# Side-chain swaps in a minibinder against an ArsR family regulator

The target is an ArsR family transcriptional regulator from an Actinomycetes bacterium.

Target sequence: MIPVLTTTGHVLVAIALCPDSRVRDIATSIGVTERTVIISISQLVDAGVISVEKSGRRNLYKVNHEHQVHVGPASLKICDLVQLVAHSSIGGTNDDGYE

Starting binder: QFNWFPFKAIRKNGKTFYIDVGIKPGSKNVYLWPNAEDEDEEEEDGFDGVFFFKPEEFEGAKTAEEIKEVAKKLLEEILEEPIAELEIQ

Modelled complex:
Amino acid sequence: MIPVLTTTGHVLVAIALCPDSRVRDIATSIGVTERTVIISISQLVDAGVISVEKSGRRNLYKVNHEHQVHVGPASLKICDLVQLVAHSSIGGTNDDGYE
Amino acid sequence: QFNWFPFKAIRKNGKTFYIDVGIKPGSKNVYLWPNAEDEDEEEEDGFDGVFFFKPEEFEGAKTAEEIKEVAKKLLEEILEEPIAELEIQ
Repeated sequence: MIPVLTTTGHVLVAIALCPDSRVRDIATSIGVTERTVIISISQLVDAGVISVEKSGRRNLYKVNHEHQVHVGPASLKICDLVQLVAHSSIGGTNDDGYE
Repeated sequence: QFNWFPFKAIRKNGKTFYIDVGIKPGSKNVYLWPNAEDEDEEEEDGFDGVFFFKPEEFEGAKTAEEIKEVAKKLLEEILEEPIAELEIQ
């Protein structure tokens, strides 16, 4: 399978599904460098798509689920994107422990 | 487009870690990123992820020396303890 989202799109989804993710874990899960993840996070913050709070020595991300993002020429709300990913087969045969 | 300023941080307990300060002209944020050198069991002493600061905190600091002084102060606030030294890399 090929990745069809940008790295920033993958980072957004990772954060939306697990808002207390570590940058190292996001980078590993996507297969990119931590600096690449940080650049993506900075783009998302600058665009107002996410915000970051300090929680001790960790980040806690907050996603603006009503914000719209571009998929090619189209726009969609982040909540709809996250819902689609959460309901699809995210390893979906293996991880619905969320319920 | 990012100007990255690398430092080596030396804590009072002798442990070290690396950080980058990323400044992008025109960005609304300055970024401080610790390089991930911690194992999971050692995360209590390290950073996780990236910290975002307002450009005003850096007060127009342009050189690595000026950025070092600001970054050291901000790190000490995050760690809630003094940093022994922050070395320009």

All structures are predicted, and each effect reflects a computed assessment of the interface rather than a measurement.

## Trial 1

With Y31I and G49S in the starting binder, the modelled interface improves. Strand position 31 moves its packing from target S42 to I38, a natural partner for an aliphatic side chain. In a binder loop, G49 only grazes target V23, whereas serine hydrogen-bonds to E34 and the R24 backbone. Either swap could be responsible. This design becomes the template, the best so far, on which the next trial is built and judged.

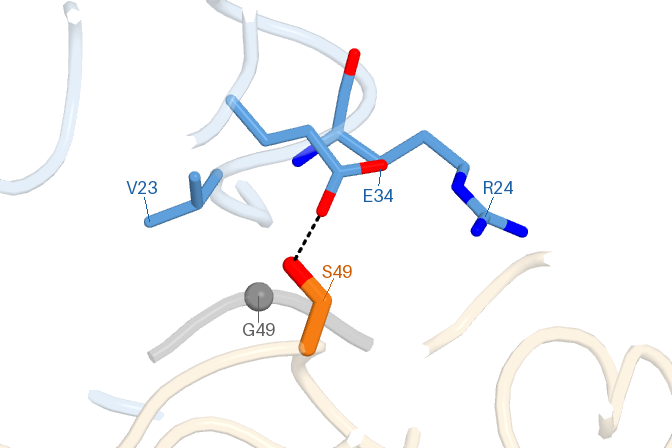
G49S near target V23, R24 and E34, with the old binder overlaid on the new pose (old side chain gray, new orange, target blue). Each close-up shows one of several predicted models, with close polar atoms joined by dashes; the text goes by what most predictions agree on, which may be fewer bonds.

## Trial 2

F2K, D48N and F53Y together are predicted to be severely damaging. No reliable pose emerges, so new contacts cannot be read. In the template, F2 and F53 rest on target S42 and K54, while D48 hydrogen-bonds to V23, R57 and N59. Removing its negative charge in this arginine-rich region may be costly, but the swaps cannot be separated.

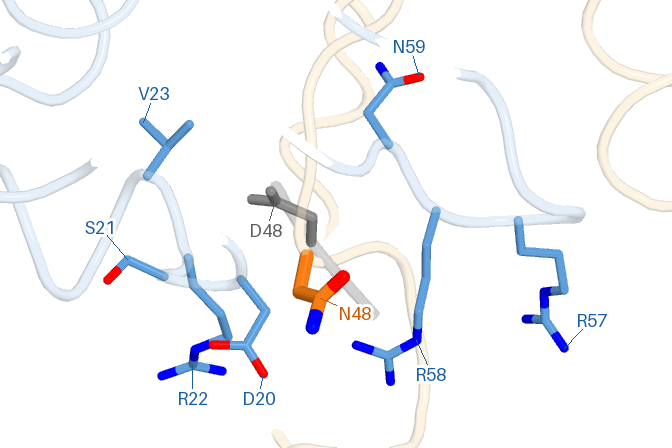
D48N with target D20 to V23 and R57 to N59.

## Trial 3

F2Y with D45E is predicted to be tolerated, without gain. Tyrosine turns packing against target S42 into a hydrogen bond, and neither acid at binder position 45 makes a lasting contact. Binder S27 also gains a bond to S42, while S49 loses its bond to target R24. The template stays.

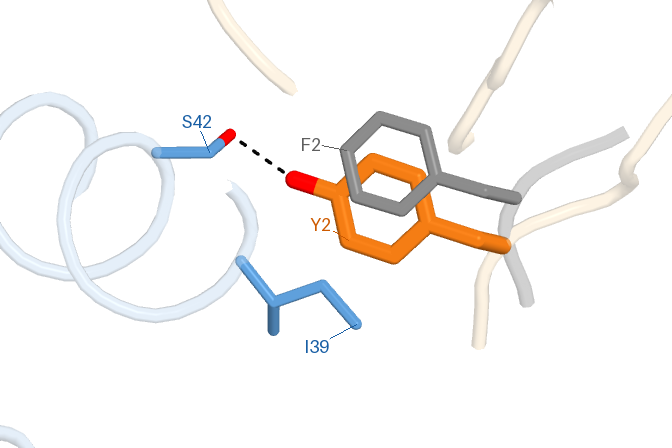
F2Y beside target I39 and S42.

## Trial 4

Swapping in E43R and F52Y leaves the modelled interface about level, and the template is kept. Binder E43 gives up salt bridges to target R22 and R24, and its replacement puts a like charge near R24. Y52 still packs against target I41 and N59 but no longer V52. The contacts do not explain why these losses cost so little.

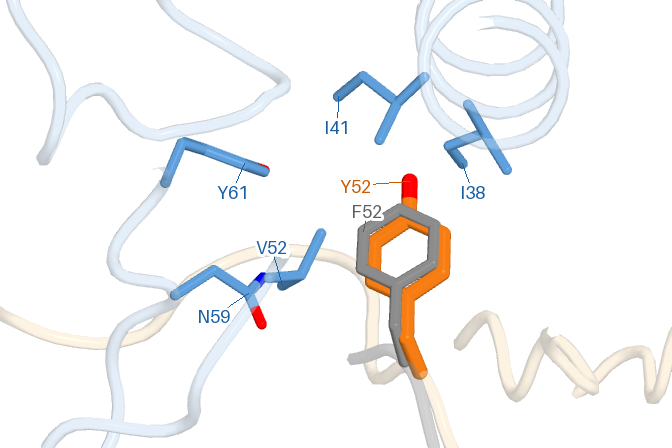
F52Y among target I38, I41, V52, N59 and Y61.

## Trial 5

F47M, S49A and L79R perform much like the template in silico and are not adopted. Methionine lies against target R57 as phenylalanine does, and position 79 bonds to R57 through its backbone, which either residue can supply. Alanine forfeits the hydrogen bonds to target R24 and E34, suggesting that the serine hydroxyl is dispensable.

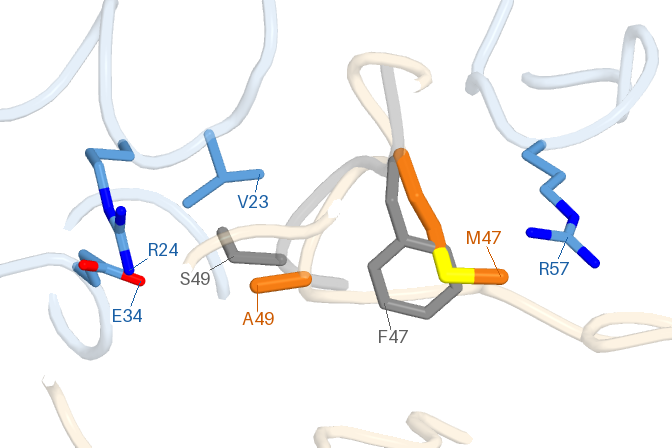
F47M and S49A with target V23, R24, E34 and R57.

## Trial 6

The pair W33Q and F47V is predicted to boost binding. Binder W33 packs against target E34, R35 and I38; glutamine keeps the I38 contact and hydrogen-bonds to R35. An amide plausibly suits this partly charged helix face better than a large ring. V47 preserves packing on target R57, so an aromatic seems unnecessary there. Both swaps enter the template.

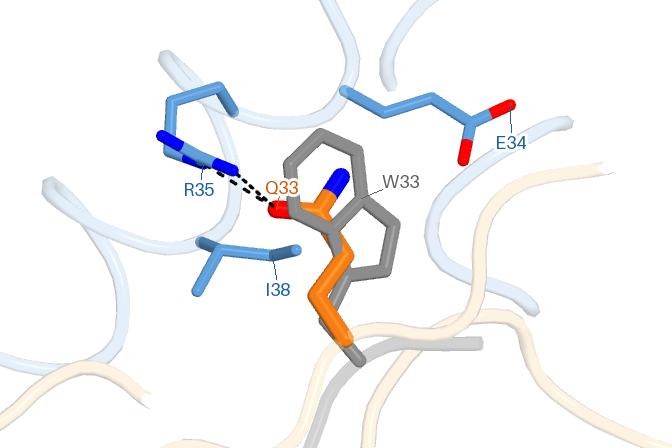
W33Q facing target E34, R35 and I38.

## Trial 7

Under W4F, S27L and Q33V, the modelled interface deteriorates sharply. F4 still leans on target R35, but V33 loses steady contact with the target. L27 presses a nonpolar group against target D46, where serine offers a hydrogen bond, and binder K28 loses its hold on D46 too. The missing polar contacts are a likely cause. The template is unchanged.

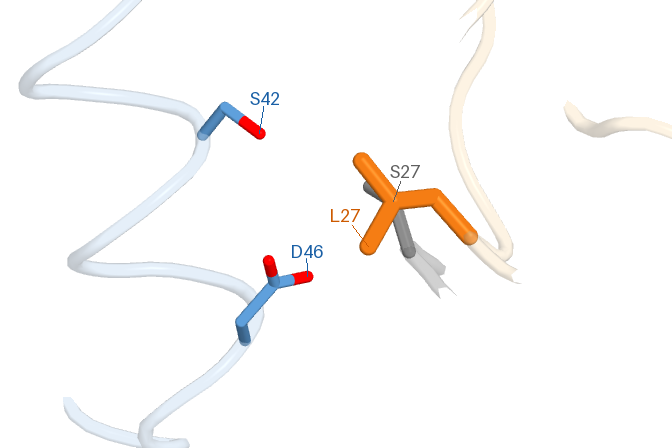
S27L near target S42 and D46.

## Trial 8

I31W with D45E underperforms in silico by a wide margin and is discarded. W31 contacts target I38, as isoleucine does, but binder K28 stops packing on target D46. Position 45 again has no steady partner. Because D45E was tolerated in trial 3, albeit in another combination, the bulk of tryptophan at 31 is the likelier problem.

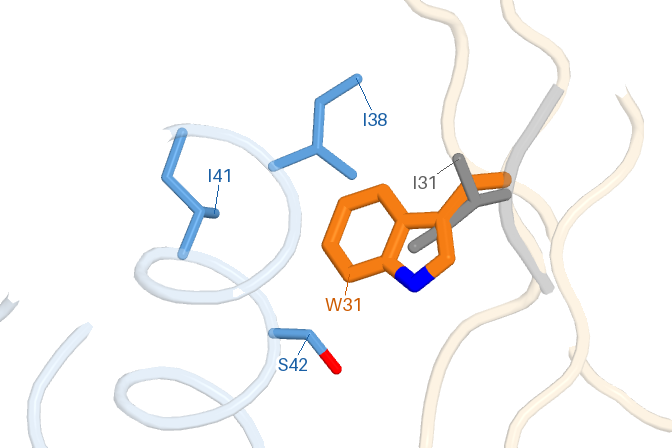
I31W against target I38, I41 and S42.

## Trial 9

Combining W4I, F52W and L86V is predicted to diminish binding greatly. W52 extends phenylalanine's contacts with target I41, V52 and N59 to I38, S42 and Y61, hydrogen-bonding to the last. However, target R35 loses the packing of binder W4, the salt bridge from D20 and the hydrogen bond from Q33, which may outweigh that gain. Position 86 has no stable target contact either way. None is retained.

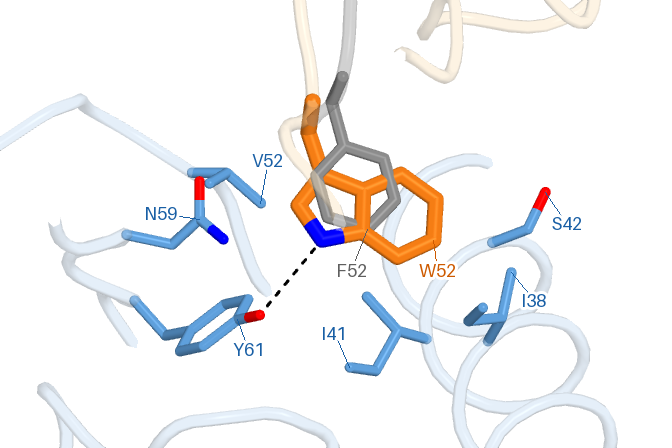
F52W among target I38, I41, S42, V52, N59 and Y61.

## Trial 10

When I31F accompanies F52W, the modelled interface deteriorates, so the template stands. W52 again makes broad contacts and bonds to target Y61, while binder F51 leaves target R57. F31 packs on target I38, which W52 also touches. Crowding is possible, and would agree with tyrosine and tryptophan at 31 both appearing in poorer designs than isoleucine.

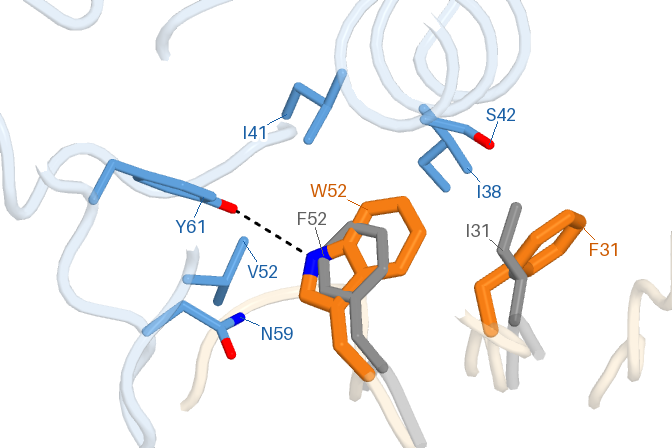
F52W and I31F with target I38, I41, S42, V52, N59 and Y61.

## Trial 11

F2H, S27E and S49D are predicted to be highly damaging and are dropped. The pose shifts, H2 no longer rests on target S42, and E27 replaces a hydrogen bond to target D46 with likely charge repulsion. D49 trades target E34 for R22, V23 and N59, perhaps to avoid another acid. Binder W4 and D20 both lose target R35.

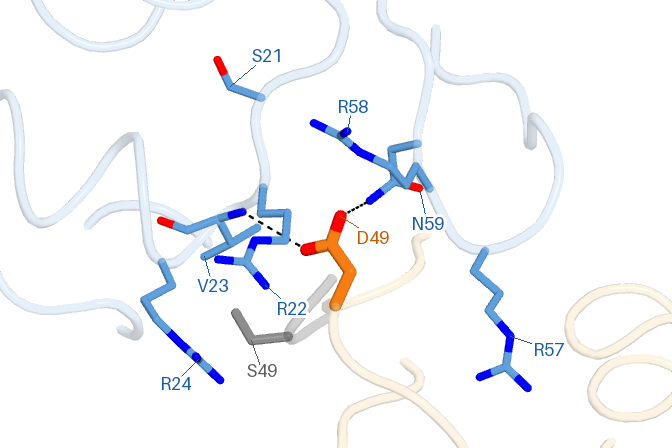
S49D with target S21 to R24 and R57 to N59.

## Trial 12

E42L with V50G outperforms the template in silico and replaces it. Binder position 42 has no steady target contact before or after. Glycine at 50 sheds valine's packing on target V23 and I38 but keeps the backbone hydrogen bond to N59. Binder F2 and W4 now reach target I39, and the D45 backbone bonds to R57. Removing the side chain may let the binder settle more favorably.

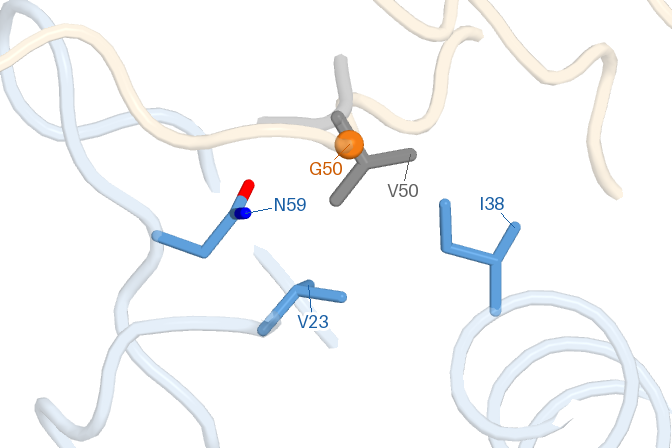
V50G near target V23, I38 and N59.

## Trial 13

V47I and G50A are predicted to diminish binding. I47 packs on target R57 just as valine does. Alanine restores contact with target V23 and I38, while binder F2 and W4 lose I39, reversing the changes of trial 12. Even a methyl at 50 may therefore hinder seating, although it is not tested alone. The template keeps V47 and G50.

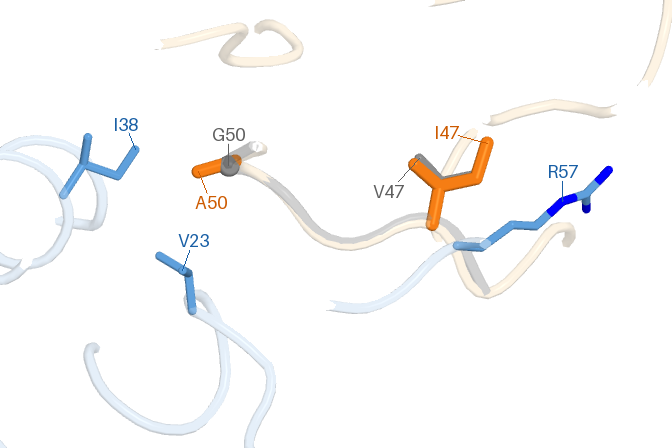
G50A and V47I with target V23, I38 and R57.

## Trial 14

With F2R and E43K, the modelled interface is essentially unchanged, and the template remains. R2 exchanges packing on target I39 and S42 for a hydrogen bond to S42. K43 lies against target R24 despite their like charges, and the salt bridges to R22 and R24 disappear. As in trial 4, those bridges appear to contribute little.

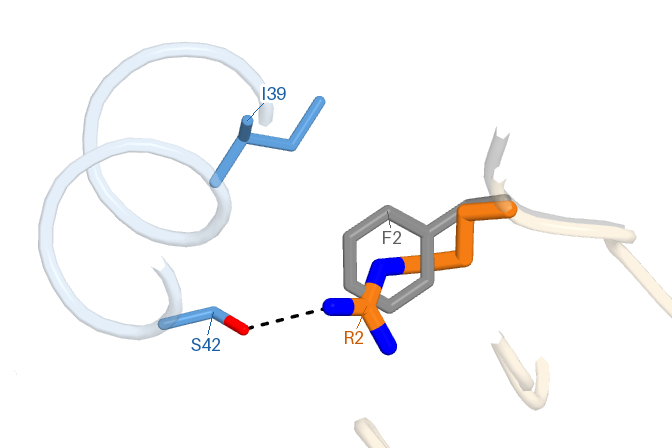
F2R beside target I39 and S42.

## Trial 15

The set Q33R, A36L and F52R underperforms heavily in silico and is not kept. R33 brings a positive charge to target R35 in place of a hydrogen bond, and binder W4 loses target R35 and I39. R52 bonds to target S42 and the I38 backbone, but places a charge among nonpolar I38, I41 and V52. Either arginine could be costly. Position 36 makes only glancing contact with either side chain.

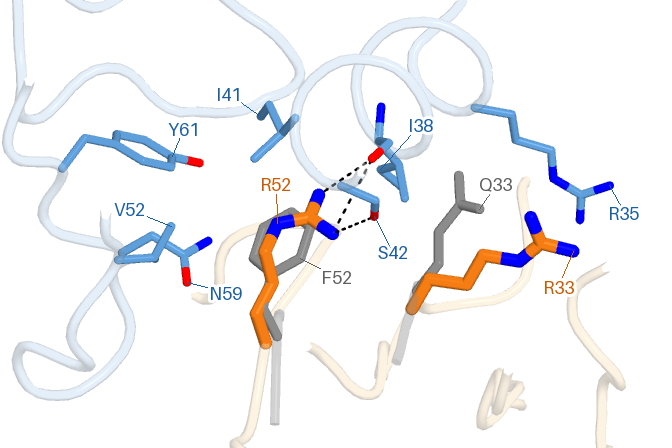
F52R and Q33R with target R35, I38, I41, S42, V52, N59 and Y61.

## Trial 16

N29V, E39P and F52W are predicted to be advantageous, and all are carried forward. Binder N29 only brushes target V45 and D46, whereas valine packs on S42 and V45. Position 39, previously without a steady partner, gains packing and a backbone hydrogen bond with target R24. W52 adds packing on target S42 and Y61 and hydrogen-bonds to S42 and the I38 backbone. Given trials 9 and 10, tryptophan's value probably depends on its surroundings, which here include W4, I31 and G50.

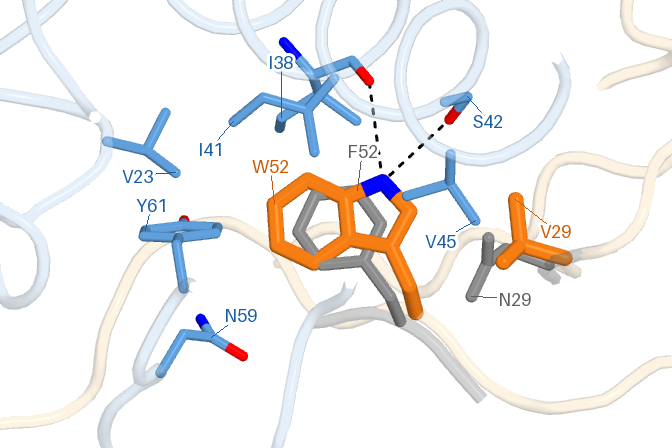
F52W and N29V with target V23, I38, I41, S42, V45, N59 and Y61.

## The resulting design and the target's preferences

The design from trial 16 is the best overall, with a confidently modelled interface that far outperforms the starting binder in silico.

Final binder: QFNWFPFKAIRKNGKTFYIDVGIKPGSKVVILQPNAEDPDELEEDGVDSGFWFKPEEFEGAKTAEEIKEVAKKLLEEILEEPIAELEIQ

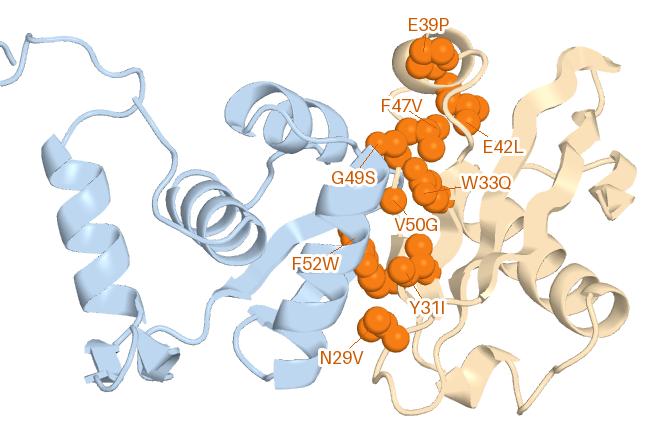
The final complex, with the target pale blue, the binder pale orange and side chains that differ from the start as orange spheres.

Since every trial combines swaps, individual preferences remain inferences. The predictions favor an aromatic at binder position 52, covering target I38, I41, V52 and N59, with compact aliphatic residues at 31 and 29 against target I38 and V45. Along the same target helix, they favor W4, D20 and a neutral hydrogen-bonding Q33 around R35, and a small polar S27 facing D46.

The target's R57 to N59 stretch is held largely by backbone hydrogen bonds, with binder D48 and G50 favored there. Position 47 accepts several nonpolar side chains, and 43 accepts either charge.

The predictions argue against aromatics at 31, a side chain at 50, arginine at 33 or 52, an acid facing target D46, and changes that strip contacts from target R35.